# Changing a minibinder against ribosomal protein bL21

The target is large ribosomal subunit protein bL21 from Blattabacterium.

Target sequence: MTYAIANIKNKQFKLIENQYIYVPHVSSNVGEIILLDQVFLFHKEGELFLGNPFLEEINVKIEVLQHVKGKKIIIFKKKRRKGYQVKNGFRPLFSKIKIISFLEKKQEKK

Starting binder sequence: DSKRAIIKIWNIIRIIRVLLQDPDEDSIEVIYKLLKKALKLAEKVNSKELRSIVFRLIEKVKEMEIEIKKKNQ

Predicted structure:
């Protein structure tokens, strides 16, 4: 099984080829290809590659598929006794992405 | 040298936290491999603090392994 663990918007994700995942909003346009270079771990067919902290020889190629707004979240402050309420309409932004492939730079030595 | 080992330990801890978000039998095997490496590094740098952190993480993983066995049955 092949997967990588990489940063996307300061959050770590387990990335599997051809998977669709939702991540915090990325500024790239729909259809754009992004190369993730902050890869902590790459697992390939039982072999484990650890970065220190990042693997320089591995990038993850992703495609931005969609930008979506999450469900409206009403932030309530629990106020014992005061009936205080603040009704702020907040809809977190997410991006749907597809993990296209892992780019392994050809490193002859090692 | 010690600095690079410390960085690697924290990297391992970060990776394990990600794998624990949705653990399965394969990820548990990888987690134990990572814990073994982290413990060796913590002993190499002779850091009581890092060794303690790794031990607590080992205990957490053992608890999660029990839960995984329940879900897989």
């Amino acid at each position: 099984m092949t997967y990588a663990i990489a940063n996307i918007k300061n959050k770590q994700f387990k990335l599997i080829e051809n998977q669709y995942i939702y991540v915090p909003h990325v500024s790239s346009n729909v259809g754009e290809i992004i190369l993730l270079d902050q890869v902590f771990l790459f697992h390939k067919e039982g072999e484990l590659f650890l970065g220190n902290p990042f693997l320089e020889e591995i990038n993850v190629k992703i495609e931005v598929l969609q930008h979506v707004k999450g469900k409206k979240i009403i932030i309530f402050k629990k106020k014992r006794r005061k009936g205080y309420q603040v009704k702020n309409g907040f809809r977190p932004l997410f991006s749907k992405i597809k993990i296209i492939s892992f780019l392994e730079k050809k490193q002859e030595k090692k | 040298d010690s600095k690079r080992a410390i960085i690697k330990i924290w990297n391992i801890i970060r990776i394990i936290r990600v794998l624990l978000q949705d653990p399965d039998e394969d990820s548990i095997e990888v987690i134990y491999k990572l814990l073994k490496k982290a413990l060796k590094l913590a002993e190499k740098v002779n850091s009581k603090e890092l060794r303690s952190i790794v031990f607590r993480l080992i205990e957490k993983v053992k608890e999660m392994e029990i839960e995984i066995k329940k879900k897989n049955q």

All structures and effects on binding here are computed, so treat them as plausible estimates rather than measurements.

## N11V, R14I and I15K

What happens when the binder's first helix takes N11V, R14I and I15K together?

Prediction: Binding is expected to diminish sharply. Originally, N11 touches target P53, R14 meets target Q12 and F40, and I15 rests against target F40 and L41. The mutant cannot be placed reliably on the target. Burying a charged lysine among hydrophobic residues is a plausible cause, though any of the changes could contribute. The starting design remains the parent sequence.

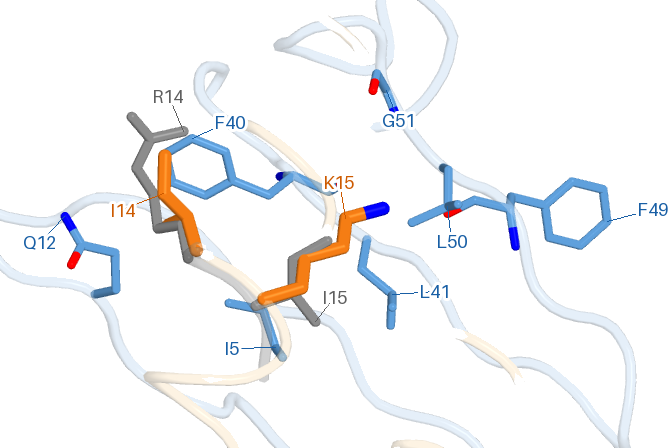
I15K and R14I overlaid on the parent's pose near target Q12, F40 and L41, with old side chains gray, new ones orange and target residues blue. Throughout, dashed lines are the polar contacts of just the one model drawn; the description keeps to bonds found in a majority of the models.

## I15N and L34G

How does the binder fare with I15N in helix 1 and L34G in helix 2?

Prediction: This pair is predicted to diminish binding greatly and is dropped. In the parent sequence, I15 covers target F40 and L41, while L34 lies against target L41, L48 and L50. No dependable bound arrangement emerges for the mutant. Polar asparagine and tiny glycine probably cover this greasy patch poorly, and glycine may also loosen the helix.

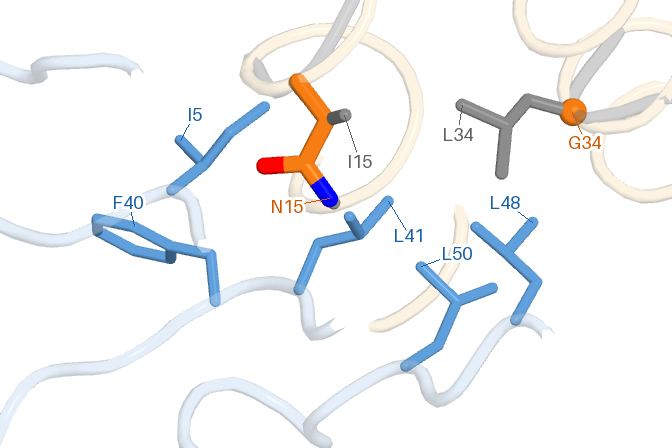
I15N and L34G overlaid on the parent's pose beside target F40, L41, L48 and L50.

## K8M

What does K8M do in helix 1?

Prediction: It is predicted to boost binding. The lysine only grazes target N52, whereas methionine settles against target L50, G51 and N52. Binder R4 also gains contact with N52. A flexible, uncharged side chain seems better suited to the spot where the target's hydrophobic strand runs into a loop. K8M joins the parent sequence.

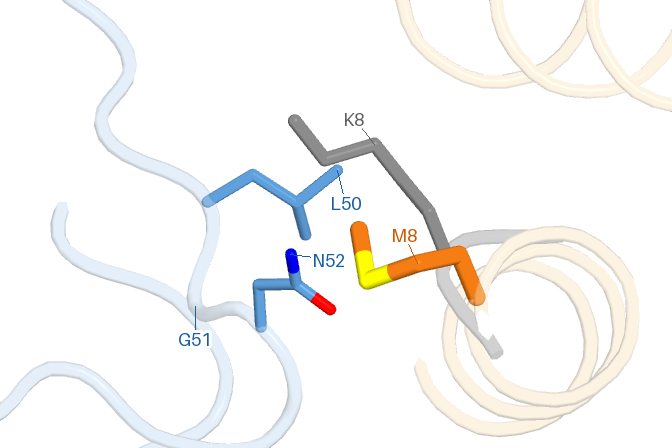
K8M beside target L50, G51 and N52.

## I15L and K69R

What follows from pairing I15L with K69R in helix 3?

Prediction: Modelled binding stays about level, so neither is kept. Leucine retains target F40 and L41 and also reaches target I5, while position 69 has no lasting contact either way. Helix 2 gains contacts with target H43 and L48, but binder R4, M8 and N11 lose some of theirs, perhaps cancelling the benefit.

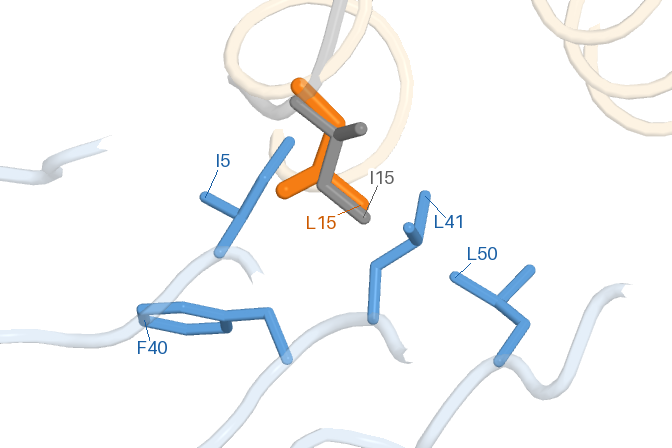
I15L among target I5, F40, L41 and L50.

## S27D

How does S27D in helix 2 affect binding?

Prediction: It is predicted to make little difference. Serine has no steady partner, while aspartate forms a salt bridge with target K14. Meanwhile, binder R4 slips from target N52 and binder M8 from target G51. The charge pair may earn little because water already stabilizes both partners. The parent sequence stands.

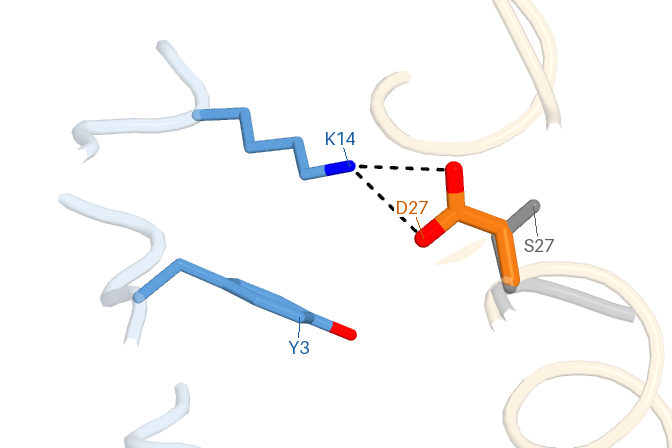
S27D near target Y3 and K14.

## N11I, R14D and L50N

What if the binder carries N11I, R14D and L50N?

Prediction: Computed binding hardly moves, and the mutant is set aside. Isoleucine 11 keeps asparagine's contact with target F40 and adds target P53, which binder M8 now reaches too. R14 had leaned on target Q12 and F40, but the shorter aspartate only brushes Q12. The binder's own position 50, in helix 3, stays out of the interface. Gains and losses may offset each other.

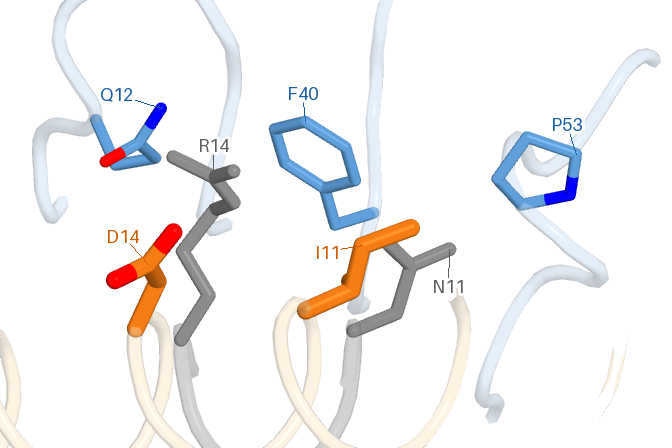
N11I and R14D with target Q12, F40 and P53.

## R14Q and I15L

What comes of the neighboring changes R14Q and I15L?

Prediction: Binding is expected to remain much the same. Glutamine trades arginine's packing against target Q12 and F40 for a hydrogen bond to Q12. Leucine again adds target I5, with the same shifts elsewhere as in the earlier I15L mutant. Arginine thus appears dispensable at position 14, but neither change is carried forward.

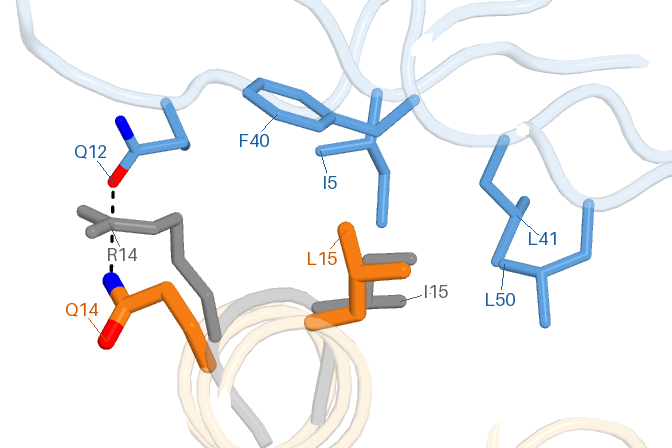
R14Q and I15L facing target I5, Q12, F40 and L41.

## N11I, I15L and E59K

How do N11I, I15L and E59K behave in combination?

Prediction: Together they are predicted to boost binding, and this mutant becomes the parent sequence. Position 11 still touches target F40, now with a nonpolar side chain, and L15 adds target I5 to F40 and L41. Position 59, in helix 3, engages the target neither before nor after. Binder R4 loses its packing with target N52, as does M8 with target G51.

Better hydrophobic cover around F40 is a reasonable explanation. However, N11I and I15L have each appeared in neutral mutants and E59K is untested alone, so no single change earns the credit.

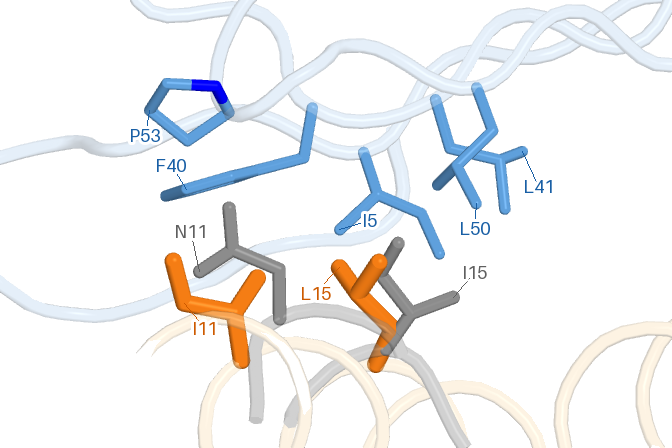
N11I and I15L near target I5, F40, L41 and P53.

## L34F

What is the effect of L34F in helix 2?

Prediction: L34F is predicted to diminish binding severely, so leucine stays. Phenylalanine preserves leucine's contacts with target L41 and L50 and adds target L48, so the contacts alone do not explain the loss. The rigid ring may be too bulky to sit comfortably here.

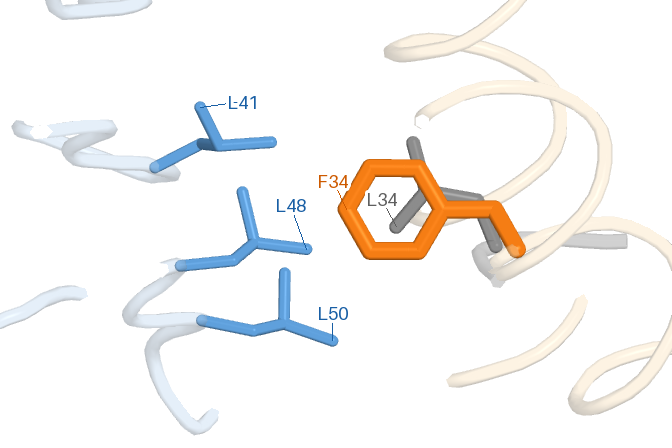
L34F against target L41, L48 and L50.

## L15V

How does the binder respond to L15V?

Prediction: Modelled binding diminishes. Valine still meets target I5 and F40 but loses leucine's contact with target L41. It is probably too short to fill the site, and it is also less favorable in a helix. The parent sequence keeps L15.

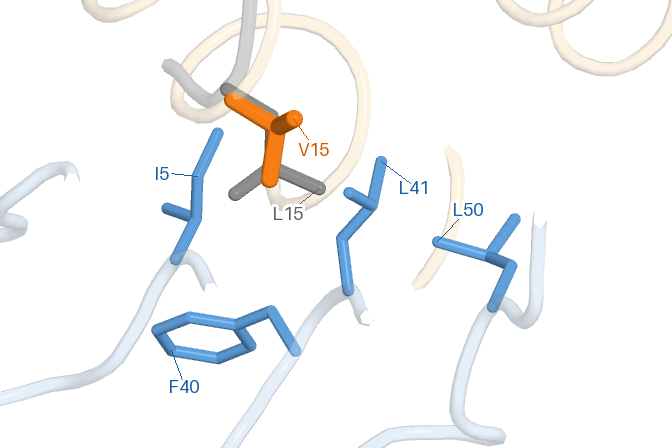
L15V beside target I5, F40, L41 and L50.

## V30L and L34E

What happens with V30L and L34E, a turn apart on helix 2?

Prediction: Greatly diminished binding is predicted, and both are discarded. In the parent sequence, V30 touches target H43 and L48, and L34 touches target L41 and L50. The mutant's placement is too uncertain to assign contacts. A negative charge against the target's leucines is the likelier problem, although V30L is not tested separately.

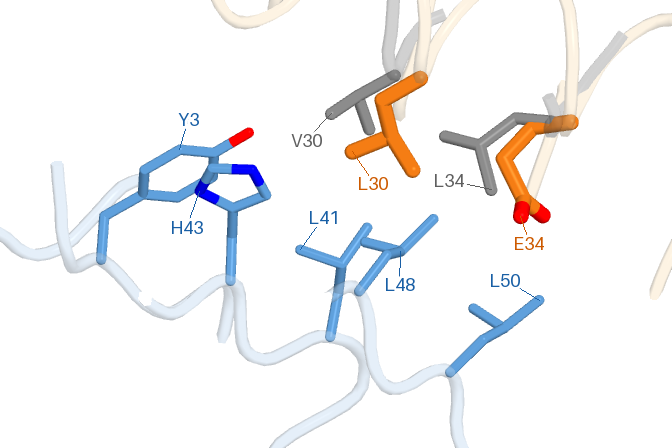
V30L and L34E overlaid on the parent's pose near target L41, H43, L48 and L50.

## D1S and F55M

What about D1S at the binder's N-terminus with F55M in helix 3?

Prediction: The pair is predicted to boost binding, and both enter the parent sequence. Neither position holds a stable contact with the target before or after, so direct contacts offer no explanation. An effect on the binder's own fold is possible, from either change or both.

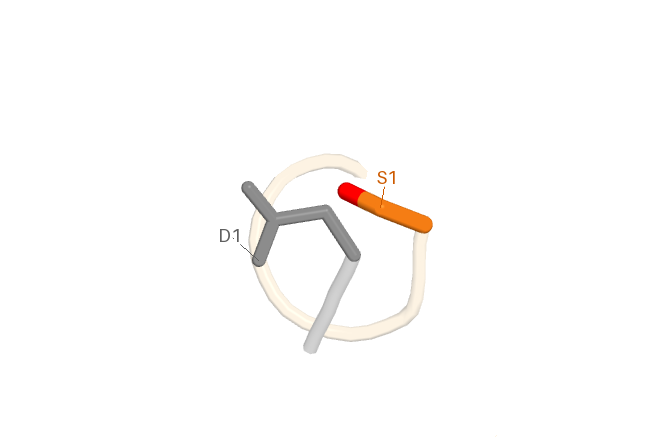
D1S, with no target residue close enough to draw.

## R4D and V18H

What do R4D and V18H do at opposite ends of helix 1?

Prediction: They are expected to diminish binding markedly and are not kept. In the current parent sequence, R4 hydrogen-bonds to target N52, including its backbone, and V18 nestles against target I5, Q12 and K14. Neither replacement maintains a contact. Binder M8, I12 and L15 also lose touch with target N52, L50 and L41, respectively. Aspartate lacks arginine's reach and hydrogen-bond donors, and histidine may fit valine's site poorly, so either could unseat the helix.

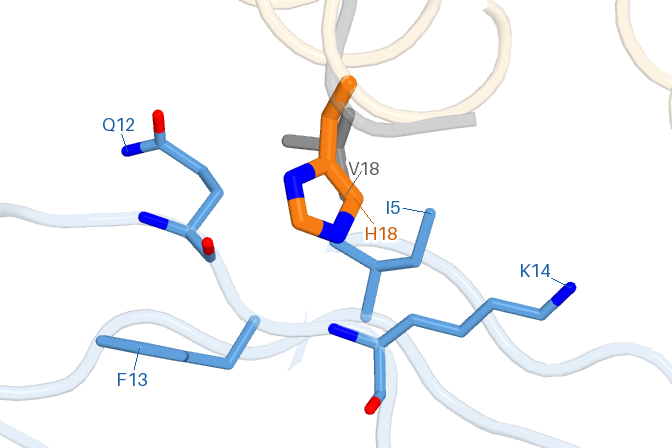
V18H near target I5, Q12, F13 and K14.

## R14K, V18I and L19G

How does a mutant with R14K, V18I and L19G compare?

Prediction: Computed binding diminishes steeply, leaving the parent sequence as it is. The binder's new lysine keeps arginine's contact with target Q12 and adds a hydrogen bond. Isoleucine 18 holds target I5 and Q12 but loses target K14. Glycine gives up all of L19's packing against target Y3, I5 and K14. That loss is the leading suspect, though the changes cannot be separated.

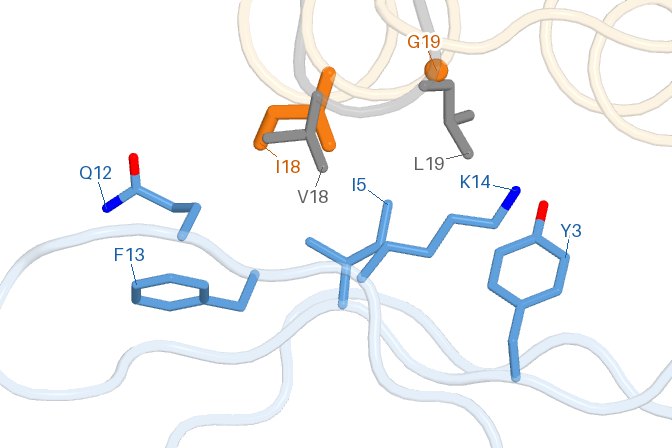
V18I and L19G beside target Y3, I5, Q12 and K14.

## I12L and M55Q

What results from I12L in helix 1 and M55Q in helix 3?

Prediction: No appreciable shift in binding is predicted, and neither is adopted. Leucine meets target L50 as isoleucine does, and position 55 remains outside the interface. Binder I11 gains target P53 and binder K37 gains target L50, while binder M8 loses target N52 and P53, apparently an even trade.

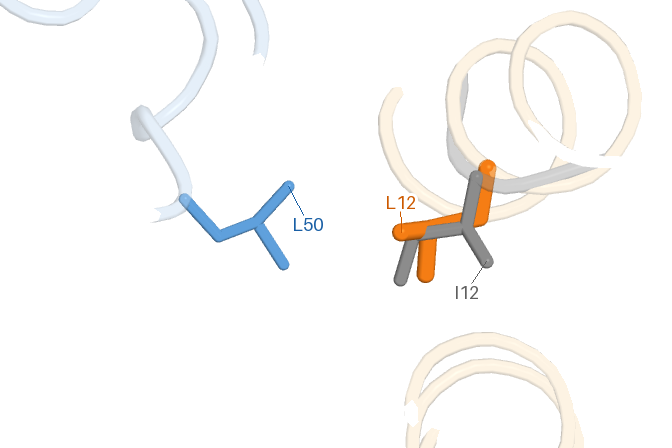
I12L next to target L50.

## L15F

What does L15F do in the middle of helix 1?

Prediction: This change is predicted to diminish binding drastically. Leucine fits among target I5, F40 and L41, but with phenylalanine no trustworthy complex emerges. Since the smaller valine also falls short, the site seems to select for size and shape as well as hydrophobicity. L15 is retained.

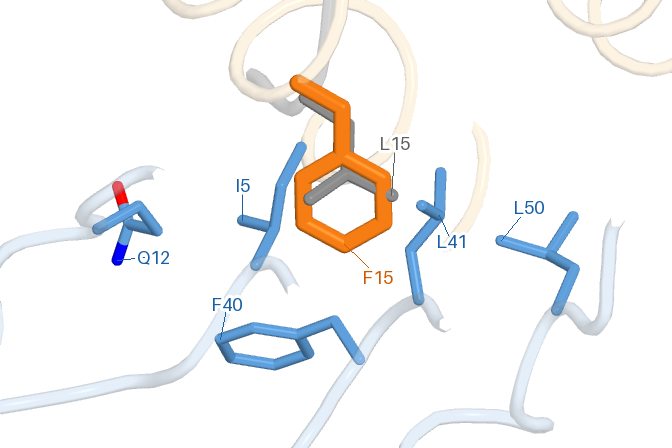
L15F overlaid on the parent's pose among target I5, F40 and L41.

## I12L

How does I12L fare on its own?

Prediction: Expected binding is essentially unchanged. Either side chain lies against target L50. Binder I11 and K37 again pick up target P53 and L50, respectively, while binder M8 loses target N52. Position 12 appears to accept either of these similarly sized residues, and the parent sequence keeps isoleucine.

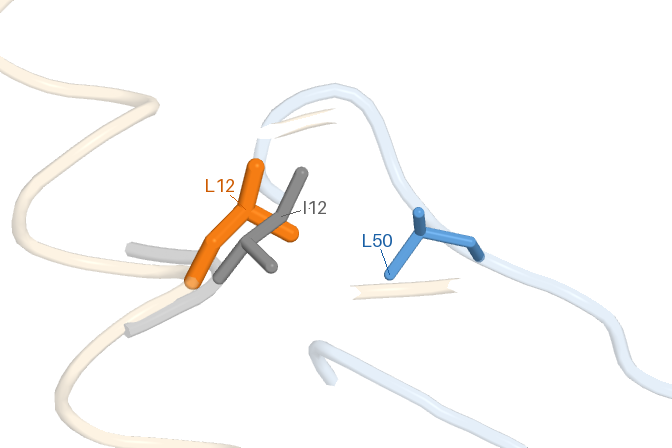
I12L alongside target L50.

## The resulting design

The best design carries D1S, K8M, N11I, I15L, F55M and E59K, which together are predicted to boost binding greatly over the start. Its interface is modelled with confidence.

Final binder sequence: SSKRAIIMIWIIIRLIRVLLQDPDEDSIEVIYKLLKKALKLAEKVNSKELRSIVMRLIKKVKEMEIEIKKKNQ

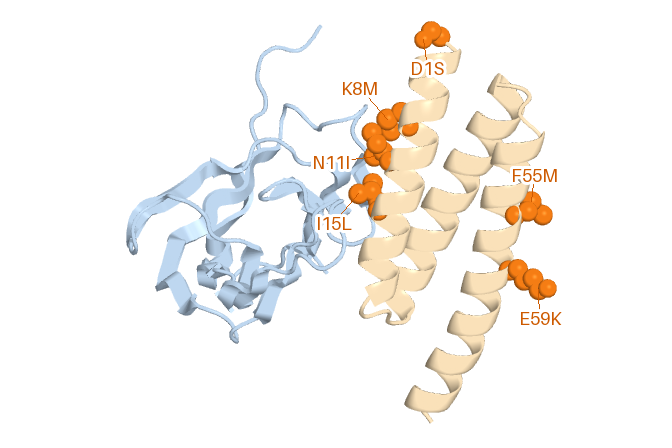
The final complex, with the target pale blue, the binder pale orange and side chains that differ from the start as orange spheres.

## What this target wants from a binder

The predictions favor medium-sized aliphatic side chains on helices 1 and 2, covering the target's hydrophobic strands. Leucine suits binder position 15, against target I5, F40 and L41, and position 34, against target L41 and L50. Binder V18 and L19 extend this cover toward target Y3, Q12 and K14, while binder V30 and K33 lie against target L48.

Around that core, the predictions favor methionine over lysine at position 8, beside target L50 and its adjoining loop, where binder R4 supplies hydrogen bonds to N52. Isoleucine fits at 11, and either isoleucine or leucine at 12. Position 14 appears to tolerate several polar residues, and a salt bridge from 27 brings no clear gain.

The predictions argue against phenylalanine at 15 or 34 and valine at 15. Less directly, mutants with several changes warn against polar or charged residues at 15, 18 or 34, glycine at 19 or 34, and aspartate at 4. A close hydrophobic fit appears to matter more than simply adding contacts.